A glutamine on one of the target's helices sits at the heart of this binding site, offering its amide for hydrogen bonds between a strand and a patch of leucine and methionine. The target is a DUF1652 domain-containing protein from the Pseudomonas syringae group, and the binder is a nanobody. None of these designs has been made or assayed, so every structure and outcome is a prediction.

Target sequence: MFSKPDIQRVLETAFLPSKCECVVALDETFSVKLLHPESGDIQLYVKGLSLSEVESSRSIARLVLSLREQRDLMGLMDLSMRRLA

Starting nanobody: QVQLQESGGGLVQAGGSLRLSCTVSGRPLSDGAIGWFRQAAGKGREFVAAMRLSDGKTYHTDSVKGRFTISKDSAKNTMYLQMNSLKPEDTAVYYCAHAVVSSDDFSESQFVNWGQGTQVTVSS

Structure prediction before any mutation:
């Protein structure tokens, strides 16, 4: 269904205003890096996503929701770590 | 909210076998990844094995490859770690953990939900 540039464009749009860097590796996996639009801090960096996760509109929507949830949970973990320091 | 409960740990002789279980509540075993980590006394927590739930692909660290097998029973919402040919070096607390994104990135930081751990002790 989707070309690699189409996948990148969909993910970039889904995460605005965050900057999204999507890279496809030779082993048919891809990575997603989400950056805070003002600070440039990495909000999420996931490697080794299977291209099977982006074979349909439904699978892409599920991936976007999962990435958002993981970003939010990782943000909460980071705040907890700072409070313990 | 996802909750994880390990079981099946215990004392076993070198060369023996154990099967660890990780029962998941609050989410079906169809999303994300489930991994097993272990922590020996005085050491950091290290990756052992994982399953990417979107396609069932499994991963093992080199020291357990061929000896440990990860599997799931979706009807019981349970993951298993079958541990064969156990060595004293496998002695550790074993944790199961869940990552929301189904990927092959098994760094500890990607796992956002953890069980409390189960002790495995392998005597010589």
């Amino acid at each position: 269904m989707f070309s690699k540039p189409d996948i990148q464009r969909v993910l970039e749009t889904a995460f605005l205003p965050s900057k999204c860097e999507c890279v496809v590796a030779l082993d048919e996996t891809f990575s997603v890096k989400l950056l805070h639009p003002e600070s440039g801090d990495i909000q999420l960096y996931v490697k080794g996503l299977s291209l099977s996760e982006v074979e349909s509109s439904r699978s892409i929507a599920r991936l976007v929701l999962s990435l958002r949830e993981q970003r939010d949970l990782m943000g909460l973990m980071d705040l907890s770590m700072r409070r313990l320091a | 909210q996802v909750q994880l409960q390990e079981s099946g740990g215990g004392l076993v002789q070198a060369g023996g076998s154990l099967r660890l279980s990780c029962t998941v509540s609050g989410r079906p075993l169809s999303d994300g990844a489930i991994g097993w980590f272990r922590q020996a006394a005085g050491k950091g927590r290290e990756f052992v094995a994982a399953m990417r739930l979107s396609d069932g692909k499994t991963y093992h660290t080199d020291s357990v490859k061929g000896r440990f097998t990860i599997s799931k029973d979706s009807a019981k919402n349970t993951m298993y770690l079958q541990m064969n040919s156990l060595k004293p070096e496998d002695t550790a607390v074993y944790y199961c953990a869940h990552a929301v994104v189904s990927s092959d990135d098994f760094s500890e930081s990607q796992f956002v939900n953890w069980g409390q751990g189960t002790q495995v002790t392998v005597s010589s």

Numbering runs sequentially along each chain, not by an antibody scheme. That glutamine, target Gln70, starts out hydrogen-bonded to Val100, Val101 and Gln110 in the binder's CDR3 loop. Each step is compared with the working design, the best so far.

Problem: What does p.Ser102Asp do in CDR3?

Solution: It ranks lower and is dropped. Ser102 only grazes target Leu49 and Glu53, and the variant cannot be placed reliably on the target. Repulsion between the new carboxylate and Glu53 is a plausible cause.

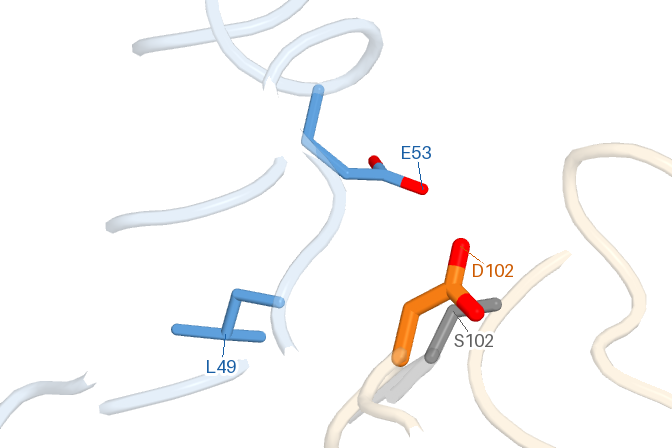
The p.Ser102Asp variant laid onto the earlier pose, with the old side chain gray, the new one orange, and target Leu49 and Glu53 blue. These views use one predicted model apiece and draw its polar contacts as dashes; only those that persist from model to model count as bonds in the text.

Problem: How does p.Val112Asn fare, further along CDR3?

Solution: Predicted affinity decreases, so valine stays. It rests against target Leu73 and Met77, whereas the asparagine variant has no dependable binding geometry. A polar amide probably suits this greasy patch poorly.

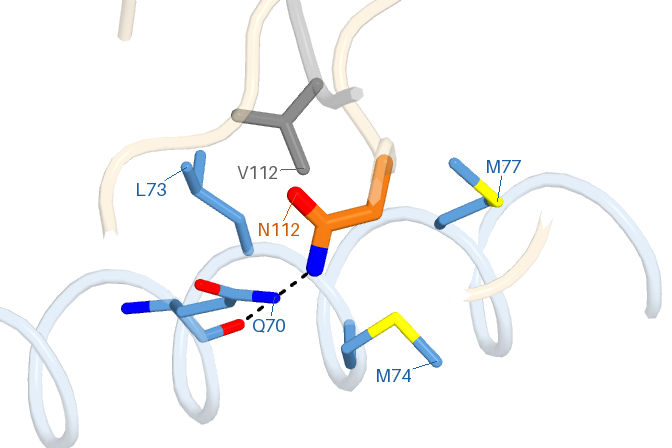
The p.Val112Asn replacement beside target Gln70, Leu73, Met74 and Met77.

Problem: What comes of p.Asp55Asn/p.Ser102Val?

Solution: A predicted loss, and neither replacement is kept. Asp55 in CDR2 has no lasting target contact, and Ser102 has very little. The variant's placement is uncertain, and the contacts do not explain why.

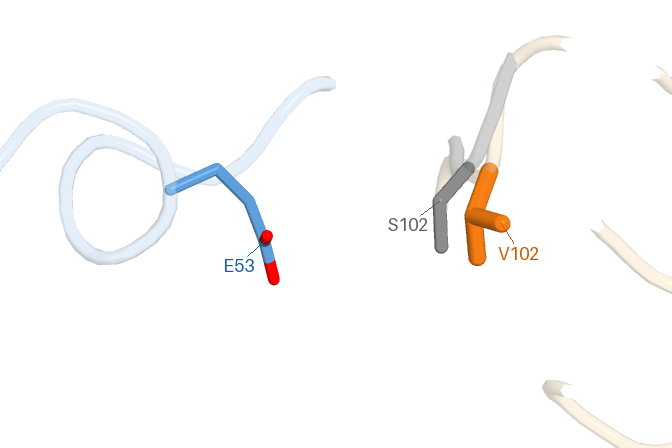
The p.Ser102Val replacement beside target Glu53.

Problem: What is the effect of p.Gln110Phe in CDR3?

Solution: Predicted affinity increases, and this becomes the working design. Gln110 hydrogen-bonds to target Gln70 and the backbone of Tyr45. Phenylalanine gives up those side-chain bonds, keeps its backbone bond to Gln70, and settles against target Val46, Gln70 and Met74. Nearby, binder Asp104 shifts its backbone pairing from target Gly48 to Lys47. Covering nonpolar surface seems to be worth more here than polar bonds that must compete with water.

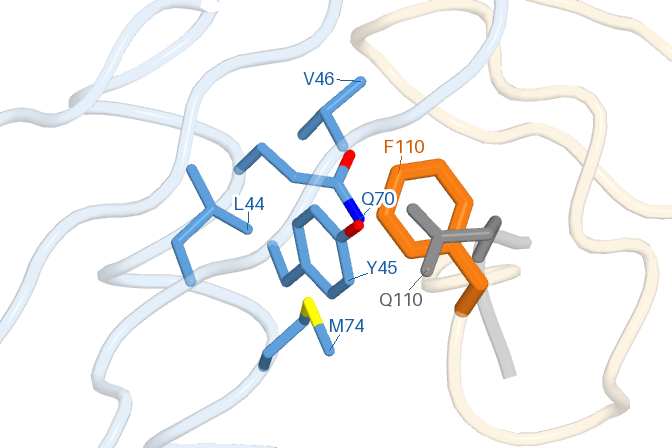
The p.Gln110Phe replacement among target Leu44, Tyr45, Val46, Gln70 and Met74.

Problem: Where does p.Ile34Thr/p.Arg52Gln leave the design?

Solution: It ranks about the same and is not adopted. Position 34 in CDR1 has no steady hold on the target with either residue. In CDR2, glutamine loses Arg52's hydrogen bond to the backbone of target Gly48, while binder Val101 loses its backbone bond to Gln70. Neither bond appears essential in this setting.

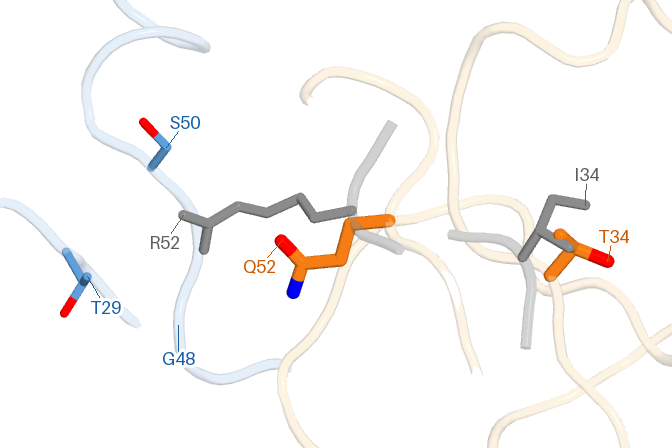
The p.Ile34Thr/p.Arg52Gln replacements with target Thr29, Gly48 and Ser50.

Problem: How does CDR3 respond to p.Val100Tyr/p.Ser102Trp?

Solution: With a large predicted gain, and both replacements carry forward. Val100 lies against target Ser66, Glu69 and Gln70. Tyrosine lies against Ser66, Glu69 and Leu73, retaining the backbone bond to Gln70. Where Ser102 only skims the target's strand, tryptophan rests on Gly48, whose lack of a side chain may leave room for a flat ring.

Elsewhere, binder Arg27 trades its salt bridge with target Glu69 for a hydrogen bond to Ser66. Binder Val112 gains contact with Gln70, while Val101 loses its contact with Val46 and its backbone bond to Gln70. Broader coverage of helix and strand may explain the gain, but neither ring can be credited alone.

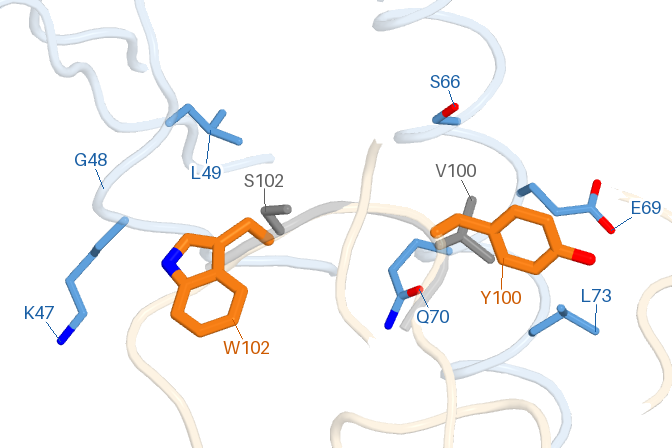
The p.Val100Tyr/p.Ser102Trp replacements with target residues including Gly48, Ser66, Glu69, Gln70 and Leu73.

Problem: What happens at the same positions with p.Tyr100Trp/p.Trp102Glu?

Solution: The variant is expected to be a much weaker binder and is set aside. No convincing bound arrangement emerges to replace Tyr100 on the helix and Trp102 on Gly48. An acid at 102 may again be unwelcome near target Glu53, though extra bulk at 100 could also contribute.

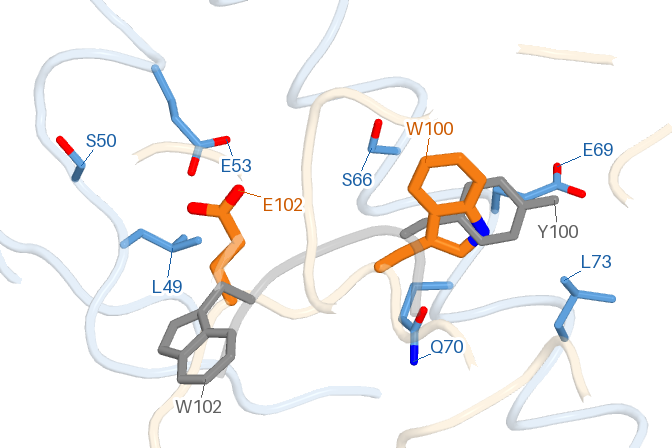
The p.Tyr100Trp/p.Trp102Glu variant laid onto the earlier pose, near target Leu49, Glu53, Ser66, Glu69 and Leu73.

Problem: How does p.Phe110Met compare with the working design?

Solution: It ranks lower, so phenylalanine remains. Methionine preserves the backbone bond to target Gln70 but loses the packing against Val46, Gln70 and Met74. Hydrophobicity alone is apparently not enough, and the ring's shape probably matters.

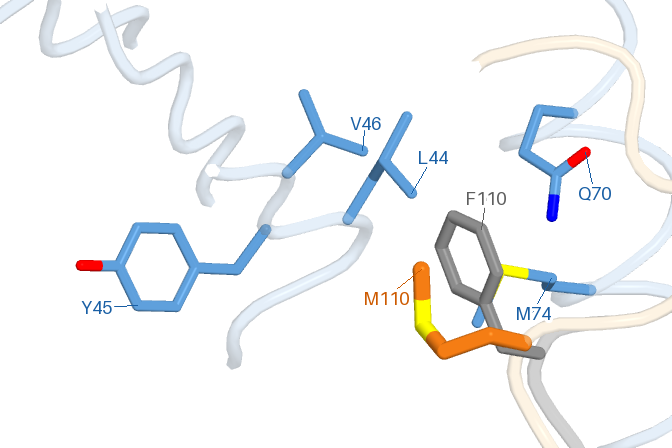
The p.Phe110Met replacement among target Leu44, Tyr45, Val46, Gln70 and Met74.

Problem: What follows from p.Ser103Phe/p.Ser109Lys, both in CDR3?

Solution: Predicted affinity decreases sharply, and both serines stay. Ser103 nestles against target Val46 and hydrogen-bonds to the Lys47 backbone, while Ser109 just brushes Met74 and Met77. The variant has no trustworthy placement. Phenylalanine lacks serine's hydroxyl and may crowd the strand, but the lysine could share the blame.

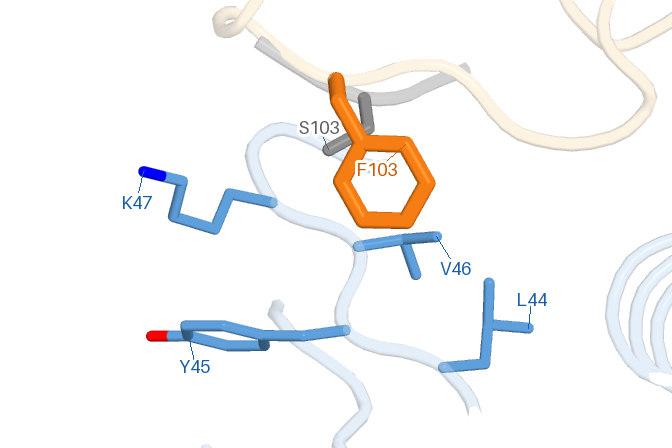
The p.Ser103Phe replacement laid onto the earlier pose, beside target Leu44, Tyr45, Val46 and Lys47.

Problem: What does p.Ser109Gly do by itself?

Solution: It is predicted to be tolerated, with no real gain, and is not kept. Glycine brushes target Met74 and Met77 as lightly as serine does, although binder Val101 loses contact with Ser66. The serine side chain seems to add little.

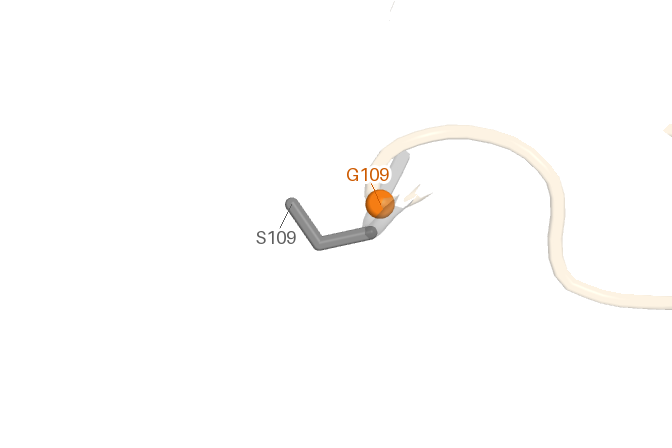
The p.Ser109Gly replacement, with no target residue close enough to draw.

Problem: How does p.Asp31Leu/p.Asp55Ser play out in CDR1 and CDR2?

Solution: It is predicted to be advantageous and becomes the working design. Asp31 forms a salt bridge with target Arg62, whereas leucine presses against Glu53, Arg62 and Leu63. Binder Leu29 also comes to lie on target Leu65, Ser66 and Glu69, while Ser66 loses its hydrogen bond from binder Arg27 and its packing with Tyr100. Position 55 has no steady contact either way. The new nonpolar CDR1 surface is therefore the likelier explanation, although the replacements are not tested separately.

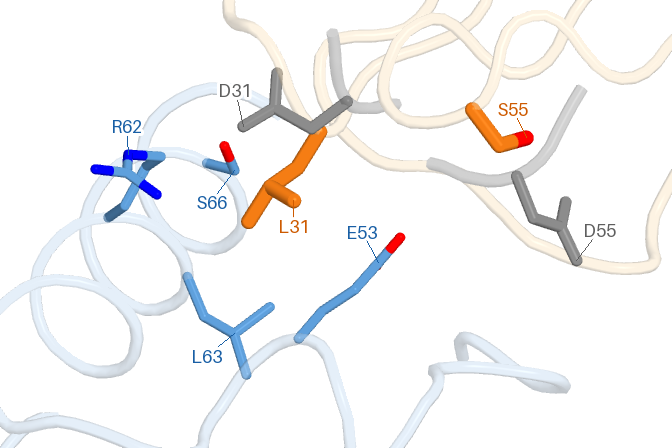
The p.Asp31Leu/p.Asp55Ser replacements with target Glu53, Arg62, Leu63 and Ser66.

Problem: What is the result of p.Val101Ile/p.Phe106Leu in CDR3?

Solution: Predicted affinity is essentially unchanged, and the working design stands. Isoleucine keeps valine's contacts with target Ser66, Leu67 and Gln70 and adds Leu49. Neither residue at 106 engages the target consistently. In CDR1, Leu31 gains target Ser66 while Leu29 loses Glu69, so the changes may cancel.

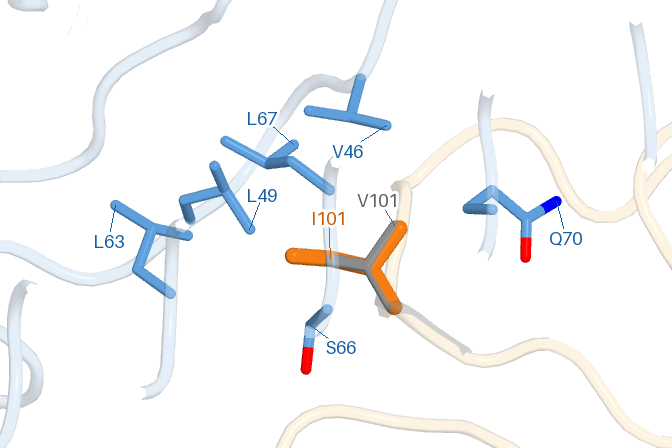
The p.Val101Ile replacement among target Val46, Leu49, Leu63, Ser66, Leu67 and Gln70.

Problem: How does the design take p.Ser30Asn/p.Arg52Phe?

Solution: The pair is predicted to be severely damaging and is discarded. Arg52 now makes a salt bridge with target Glu53 as well as its bond to the Gly48 backbone, and phenylalanine can supply neither. Position 30 in CDR1 loses its faint touch on target Arg62, and binder Leu29 comes off the helix. Since the earlier pair containing Gln52 is tolerated, either the arginine matters more with its salt bridge, or the cost lies with phenylalanine itself or the disturbed CDR1.

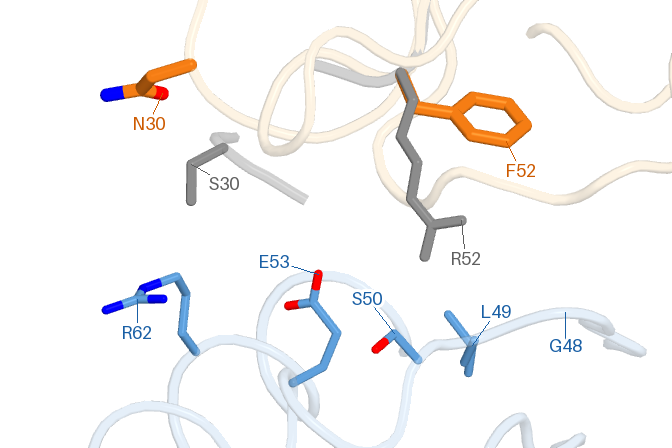
The p.Ser30Asn/p.Arg52Phe replacements with target Gly48, Leu49, Ser50, Glu53 and Arg62.

Problem: What about p.Ser103Gln/p.Ser109Trp?

Solution: It ranks far lower and is left behind. Ser103 fits closely against target Val46 and Lys47, and Ser109 scarcely reaches Met74, but the variant finds no well-defined position on the target. Both attempts to enlarge these serines together fare badly, which suggests limited room without showing at which position.

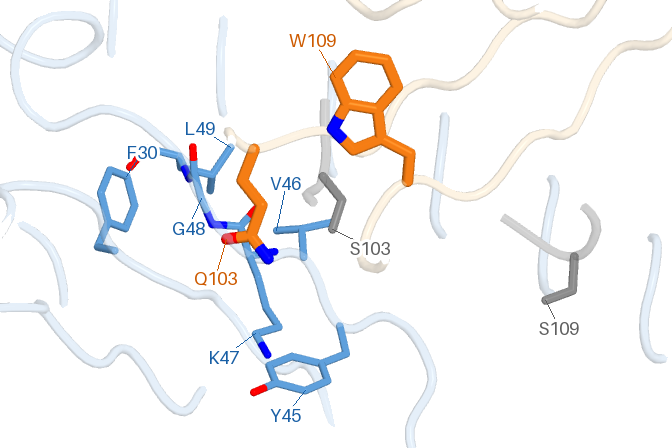
The p.Ser103Gln/p.Ser109Trp variant laid onto the earlier pose, near target Phe30 and Tyr45 through Leu49.

Problem: What does p.Val101Ile do alone?

Solution: It ranks about level, so valine is retained. The extra carbon adds target Val46 and Leu49 to the existing helix contacts, but binder Leu29 again loses Glu69. More contact at one position need not raise predicted affinity.

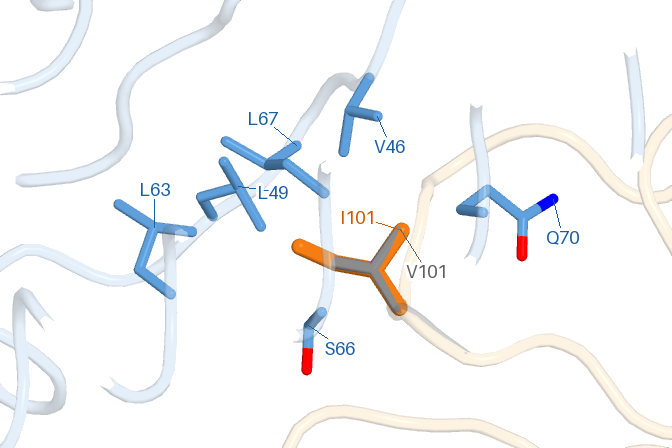
The p.Val101Ile replacement with target Val46, Leu49, Leu63, Ser66, Leu67 and Gln70.

Problem: What changes with p.Ser54Glu/p.Asp104Glu?

Solution: There is a large predicted loss, and the pair is rejected. Ser54 in CDR2 hydrogen-bonds to target Glu53. Glutamate bonds to target Ser52 instead and brings its negative charge up against Glu53. In CDR3, Glu104 keeps the backbone pairing with target Lys47 but shifts its packing from Lys47 to Gly48. Binder Tyr100 regains packing with Ser66, while Leu29 loses its helix contacts. Charge repulsion is a likely contributor, though it is not isolated here.

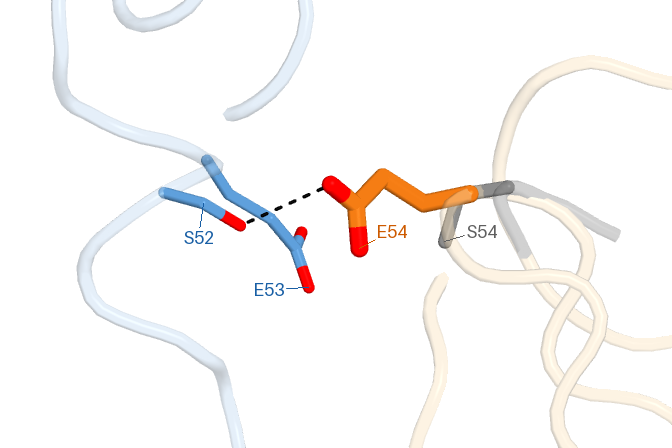
The p.Ser54Glu replacement beside target Ser52 and Glu53.

The best design overall carries p.Asp31Leu/p.Asp55Ser/p.Val100Tyr/p.Ser102Trp/p.Gln110Phe. It ranks far higher than the starting nanobody, and its interface is predicted with confidence.

Final sequence: QVQLQESGGGLVQAGGSLRLSCTVSGRPLSLGAIGWFRQAAGKGREFVAAMRLSSGKTYHTDSVKGRFTISKDSAKNTMYLQMNSLKPEDTAVYYCAHAYVWSDDFSESFFVNWGQGTQVTVSS

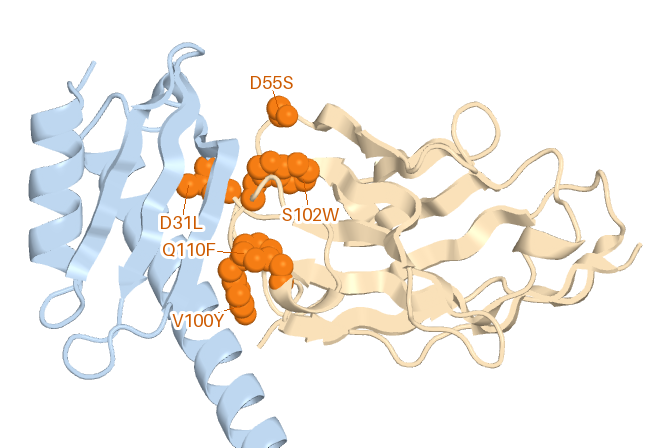
The whole final complex, with the target pale blue, the binder pale orange and the side chains that differ from the start as orange spheres.

For this target, the predictions favor hydrophobic packing around Gln70, supported by hydrogen bonds from the binder's backbone at 100 and 110. In CDR3, that means phenylalanine at 110 rather than glutamine or methionine, Tyr100 together with Trp102, valine or isoleucine at 101, and nonpolar valine at 112. In CDR1, leucines at 29 and 31 extend the packing along the target's helix.

The polar side of the interface favors a small serine at binder position 103 and backbone pairing at 104 against the target's strand, with Arg52 and Ser54 facing target Glu53. The predictions argue against acids at 54 or 102, a polar residue at 112, and enlarging 103 and 109 together, though several of these warnings rest on paired replacements.